Design review of a minibinder for the infectious bronchitis virus macro domain

The target was the macro domain of replicase polyprotein 1ab from avian infectious bronchitis virus. The site was a partly hydrophobic helical surface bordered by loops and charged side chains.

Target sequence: VKPATCEKPKFLEYKTCVGDLAVVIAKALDEFKEFCIVNAANEHMSHGGGVAKAIADFCGPDFVEYCADYVKKHGPQQKLVTPSFVKGIQCVNNVVGPRHGDSNLREKLVAAYKSVLVGGVVNYVVPVLSSGIFGVDFKISIDAMREAFKGCAIRVLLFSLSQEHIDYFDATCKQKT

Starting binder, 76 residues: SVSNRAVDAMAGMSGEEVRARYGAEFEEFVREYPLMMERLGFDLSKSPAESWDKISKADKSILARAFLAWLKQKAQ

A model of the two together, with the target as the first chain:
Amino acid sequence: VKPATCEKPKFLEYKTCVGDLAVVIAKALDEFKEFCIVNAANEHMSHGGGVAKAIADFCGPDFVEYCADYVKKHGPQQKLVTPSFVKGIQCVNNVVGPRHGDSNLREKLVAAYKSVLVGGVVNYVVPVLSSGIFGVDFKISIDAMREAFKGCAIRVLLFSLSQEHIDYFDATCKQKT
Amino acid sequence: SVSNRAVDAMAGMSGEEVRARYGAEFEEFVREYPLMMERLGFDLSKSPAESWDKISKADKSILARAFLAWLKQKAQ
Repeated sequence: VKPATCEKPKFLEYKTCVGDLAVVIAKALDEFKEFCIVNAANEHMSHGGGVAKAIADFCGPDFVEYCADYVKKHGPQQKLVTPSFVKGIQCVNNVVGPRHGDSNLREKLVAAYKSVLVGGVVNYVVPVLSSGIFGVDFKISIDAMREAFKGCAIRVLLFSLSQEHIDYFDATCKQKT
Repeated sequence: SVSNRAVDAMAGMSGEEVRARYGAEFEEFVREYPLMMERLGFDLSKSPAESWDKISKADKSILARAFLAWLKQKAQ
């Protein structure tokens, strides 16, 4: 079995995973050696539901406390890069996407996805931003992700609880490559 | 998702208790994710029970959450 790698890829690479976050992280830790995970967060970094709750549960109380202390001191954030407190997870990119009813959803999602990139990091575990509690159509989000990462030399493990999200990504990826 | 109570219960087990309770399923999990296991301190040349006893409680909790989620997902 080939060991996990952090070597910069020549071109953008996608993999997908449908499943519980803990299984997705196990797969990522085994495949990537190390990576950053993108969190579909709210401005308060309260992590009470959806992907954010799953990430907070996995990372544990140190992560939760770090986020709460940061927001208490500095106020609400649209983006916050934090430690994960988990070996192999280089950081958590906590990003706030738009909500159902916001204007310019696609443009806002493209900006949100672009904002997750961190220098020196080549492997990313990425959710379908805004498609859960925030109520934005997953197709808009996935299309925005593909636009945002176009031309980037990174590896993306796109994950969702919904096979429908991954099926849409797969169908549109093959048509556009 | 897997409850914190279930994760804490497994994380509190000895390696022999894990072997007795989860047996072949835990061994299958270790074989499925060998690089992750090595990074968390498992010696894949030895039994999983032996390695389990040597890792921290925090690492046991990480593994327990991943394993129990994996096991639940397989049962579906």

All structures were computed rather than measured, and each effect on binding was a judgment drawn from a model's assessment of the predicted interface.

Initially, binder Y33, in a loop, and L35, M36 and R39, on helix 4, covered target A26, K27, L29, D30 and K33. On binder helix 6, D59 paired with target K87, I62 and R65 lay against target F58, and A69 and Q73 reached target D20. Each candidate was built on the best design so far, the incumbent, and compared with it.

Candidate 1. R39V/W70D was predicted to diminish binding sharply. Binder R39 had hydrogen-bonded to the backbone of target L29 and K33, whereas valine, with no side-chain donor, only rested against target K87. Binder position 70, on helix 6, grazed target V23 as either tryptophan or aspartate. Neither swap could be blamed separately, and both were dropped.

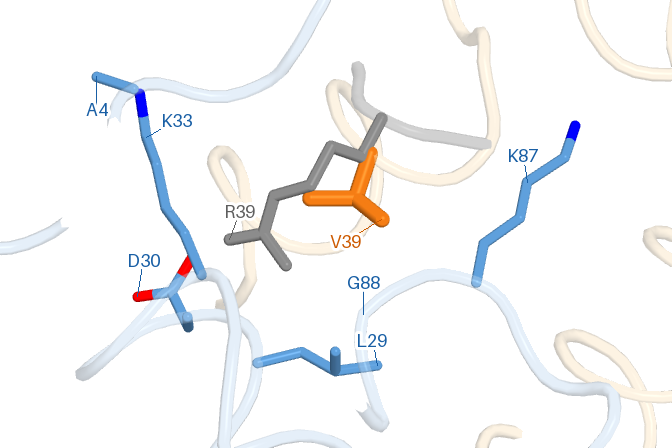
R39V near target L29, K33 and K87, with the old side chain in gray, the new one in orange and target residues in blue. These views use one predicted model apiece and draw its polar contacts as dashes; the text counts only contacts that most of the models share.

Candidate 2. L35Y underperformed the starting design in silico. The tyrosine kept the backbone hydrogen bond to target D30 and traded target A4 for F32 and K33. Nearby, binder Y33, M36 and R39 each lost an interaction, suggesting that the bulky ring unsettled its neighbours.

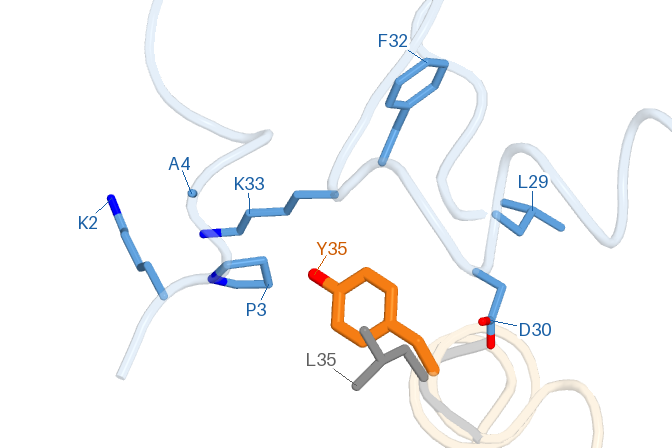
L35Y beside target P3, A4, D30, F32 and K33.

Candidate 3. I62R was predicted to boost binding greatly and became the incumbent. Like isoleucine, arginine lay against target F58 and V86, but it also hydrogen-bonded to the backbone of target F58, C59 and F85. Its long stem and donor-rich tip probably suited a greasy patch edged with carbonyl oxygens. The gain came despite the loss of the salt bridge from binder D59 to target K87 and the hydrogen bond from binder R65 to target D57.

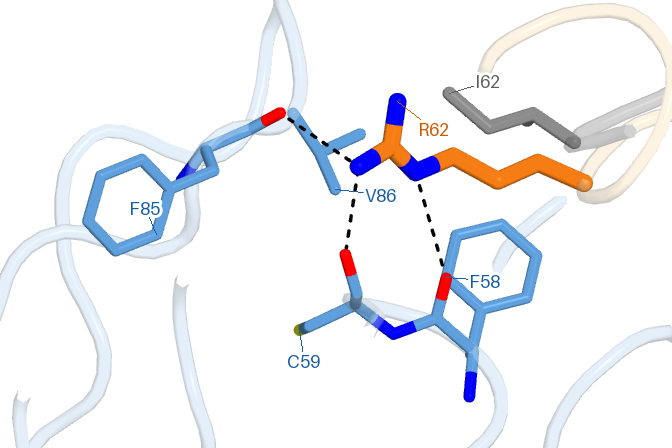
I62R among target F58, C59, F85 and V86.

Candidate 4. R62F/A69Y was predicted to be severely damaging. The binder could no longer be placed reliably, leaving its new contacts unknown. Phenylalanine could not supply the hydrogen bonds of binder R62, and tyrosine may have been too large where binder A69 had met target D20. Either swap could have contributed.

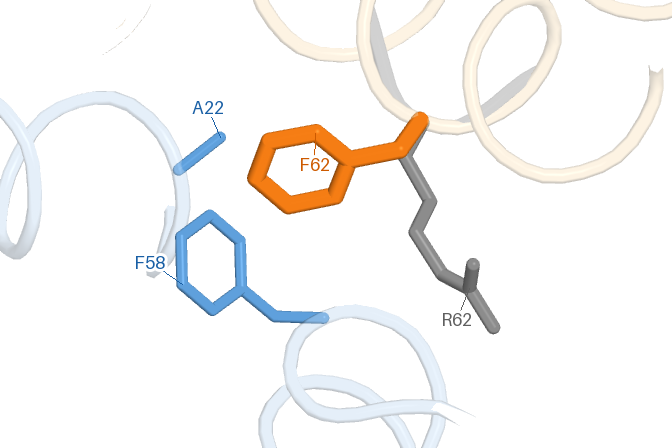
R62F near target A22 and F58, with the old binder laid onto the new pose.

Candidate 5. M36F was predicted to be tolerated, with no clear gain, so methionine stayed. The ring preserved contacts with target A26, L29 and D30 and reached target F58, while binder R39 lost its hold on target L29. This hydrophobic patch appeared to accept either nonpolar side chain.

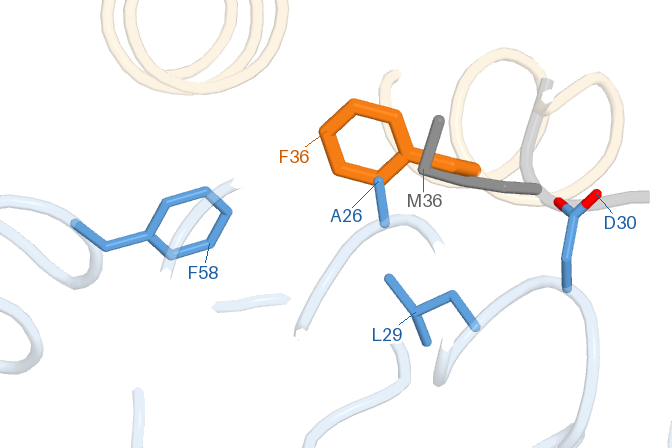
M36F with target A26, L29, D30 and F58.

Candidate 6. W70A/Q73R underperformed the incumbent in silico. Binder Q73 had hydrogen-bonded to the backbone of target D20 and touched target V23; arginine did neither and brought a positive charge close to target K27. That offered a plausible cause, although removing binder W70, marginal at the interface, might also have affected the binder's own packing.

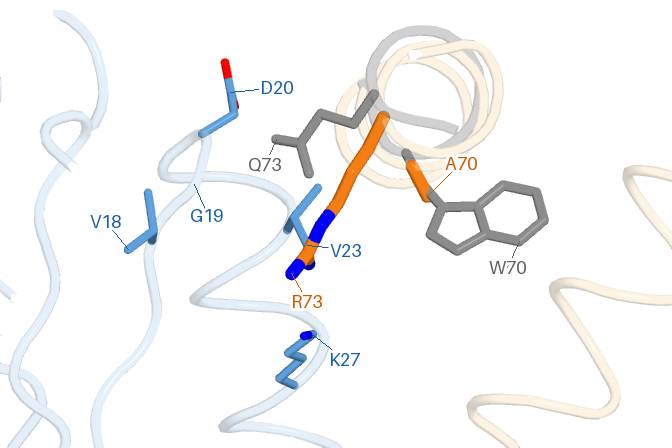
W70A/Q73R near target D20, V23 and K27.

Candidate 7. P34R/R62Y was predicted to destabilize the complex badly, and no dependable binding arrangement emerged. Tyrosine's single hydroxyl was unlikely to replace the hydrogen bonds of binder R62. Binder P34 had only brushed target D30, but may have shaped the start of helix 4, so the cause remained ambiguous.

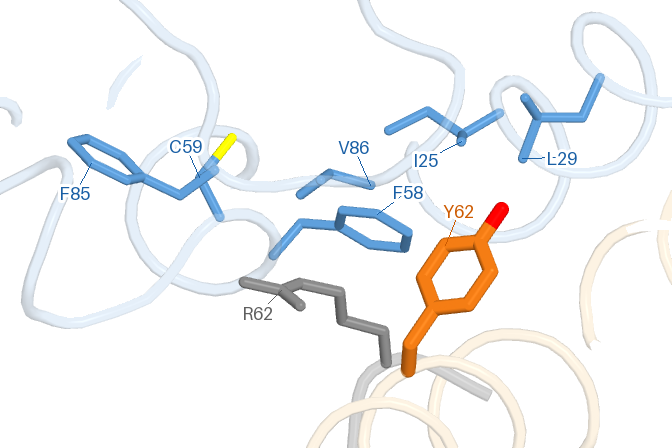
R62Y with target L29, F58, C59, F85 and V86.

Candidate 8. M36F/R62L underperformed in silico by a wide margin. Leucine retained the nonpolar contacts with target F58 and V86 but made none of arginine's bonds to the target backbone, while binder F36 still covered target A26 and L29. Since M36F alone had been neutral, R62L was the likely cause, implying that hydrophobic contact could not substitute for those bonds.

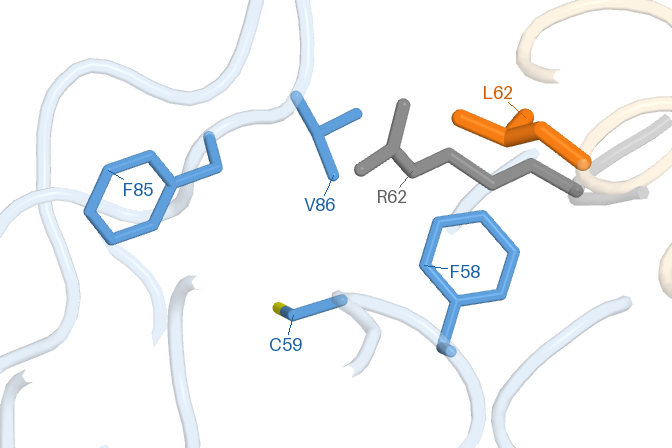
R62L among target F58, C59, F85 and V86.

Candidate 9. L35E/R39V was predicted to be slightly advantageous, and both swaps joined I62R in the incumbent. Glutamate formed a salt bridge with target K33. Valine gave up arginine's bonds to the target backbone and sat against target L29 and K87, while binder M36 gained target I25 and F58. The small benefit could not be assigned to either swap, but binder R39 was evidently replaceable in this setting.

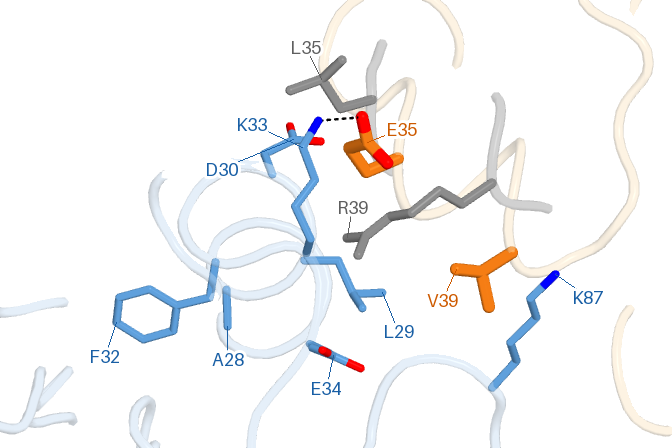
L35E/R39V beside target L29, D30, K33 and K87.

Candidate 10. E35K left predicted binding about unchanged, and glutamate was retained. Lysine kept the contacts with target L29 and D30, including the backbone hydrogen bond, but faced target K33 with a like charge. Tolerance of this reversal suggested that the salt bridge mattered little.

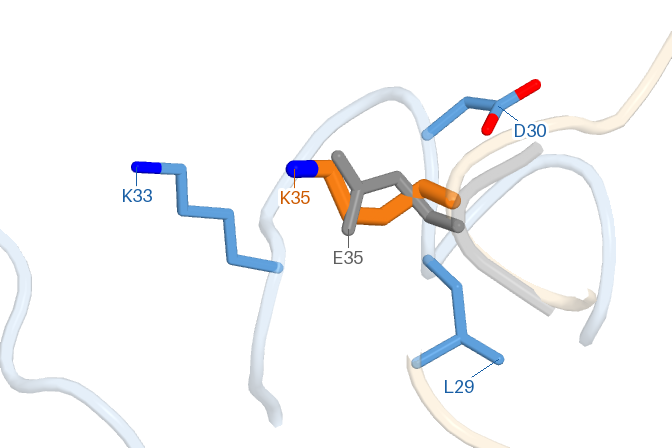
E35K beside target L29, D30 and K33.

Candidate 11. For V2K/P34Y, the prediction was greatly diminished binding. Binder V2, in a loop, had only skimmed target D20, and lysine found no lasting partner; binder position 34 remained at the fringe of target D30. However, binder E35 lost its contact with target L29 and its bond to target D30, and binder M36 lost target I25. Removing proline may have shifted helix 4, though that swap was not isolated.

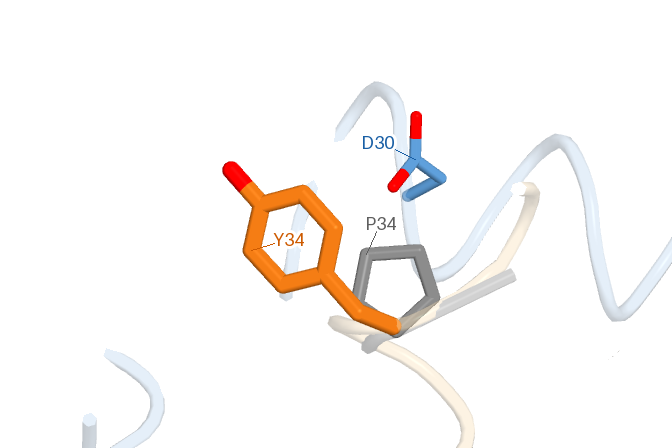
P34Y next to target D30.

Candidate 12. Y33F/V39A outperformed the incumbent in silico and replaced it. Phenylalanine lay against target A26 and K27 just as tyrosine had, while alanine kept target K87 and let go of target L29. These contacts did not explain the improvement.

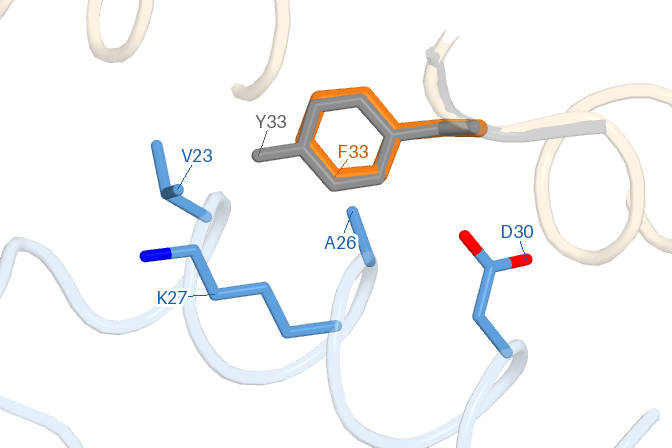
Y33F with target V23, A26, K27 and D30.

Candidate 13. R62Y/Q73I was predicted to be highly damaging, and the binder's placement became too uncertain to interpret. The swaps removed two helix 6 side chains that had hydrogen-bonded to the target backbone, around F58 and at D20. Losing them probably mattered, but their shares could not be separated.

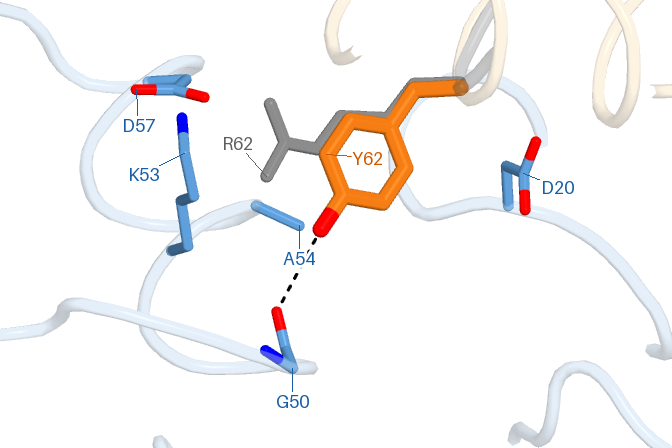
R62Y near target D20, K53, A54 and D57, with the old binder superimposed on the new pose.

Candidate 14. F33Y performed about level with the incumbent in silico, and phenylalanine stayed. Both rings contacted target A26 and K27, and a new hydrogen bond from binder S1 to target D20 brought no evident benefit. This reversal pointed to V39A as the source of the gain in candidate 12, perhaps because alanine favors a helix more than valine does.

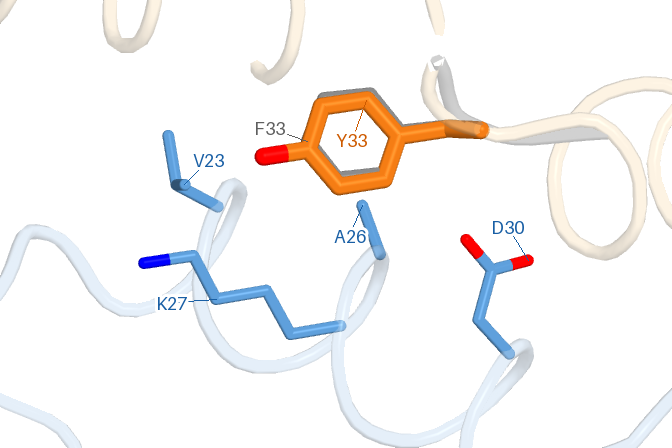
F33Y with target V23, A26, K27 and D30.

Candidate 15. P34N/Q73Y was predicted to destabilize the complex markedly and was dropped. Tyrosine lost glutamine's contacts with target D20 and V23 without finding stable replacements, and asparagine only grazed target V1 and D30. Binder E35 and M36 suffered the same losses as in candidate 11, again hinting at a structural role for proline.

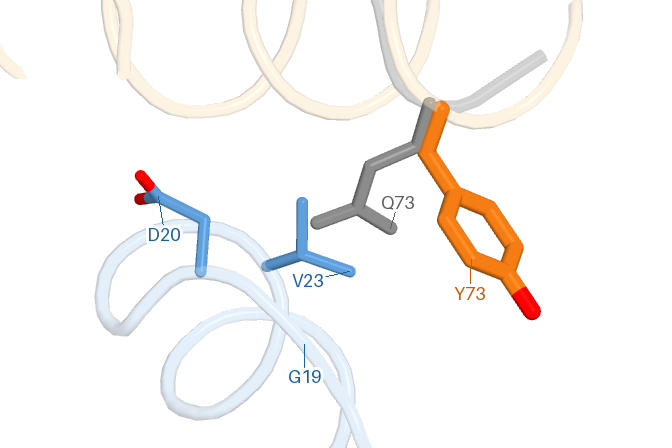
Q73Y near target G19, D20 and V23.

The best design was candidate 12, which carried Y33F/L35E/R39A/I62R and far outperformed the starting binder in silico.

Final sequence: SVSNRAVDAMAGMSGEEVRARYGAEFEEFVREFPEMMEALGFDLSKSPAESWDKISKADKSRLARAFLAWLKQKAQ

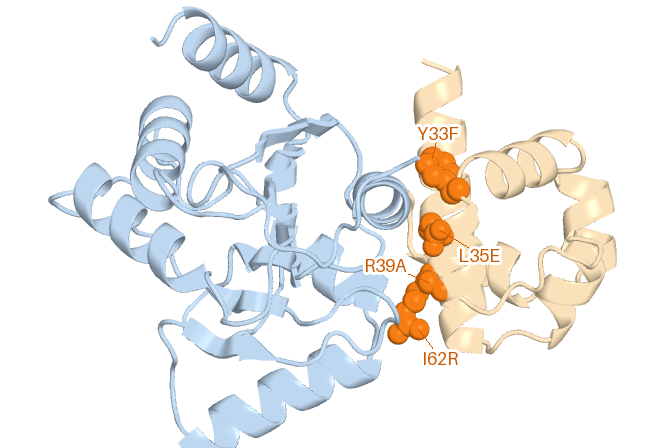
The final complex, with the target in pale blue, the binder in pale orange and side chains that differ from the start as orange spheres.

Above all, the predictions favored arginine at binder position 62, lying against target F58 and V86 while bonding to the backbone of target F58, C59 and F85. Every candidate with leucine or an aromatic residue there fared far worse, although each carried a second swap. Along the same helix, binder R65, A66 and A69 covered target D20, A22, D57 and F58, and binder Q73 bonded to the backbone of target D20.

Elsewhere on the binder, the predictions accepted phenylalanine or tyrosine at 33, and methionine or phenylalanine at 36 against target A26 and L29. They favored alanine over valine at binder position 39 and a flexible side chain of either charge at 35, whose salt bridge was absent from the final model. They argued against tyrosine at 35 and, on the weaker evidence of paired swaps, against replacing binder P34, W70 or Q73.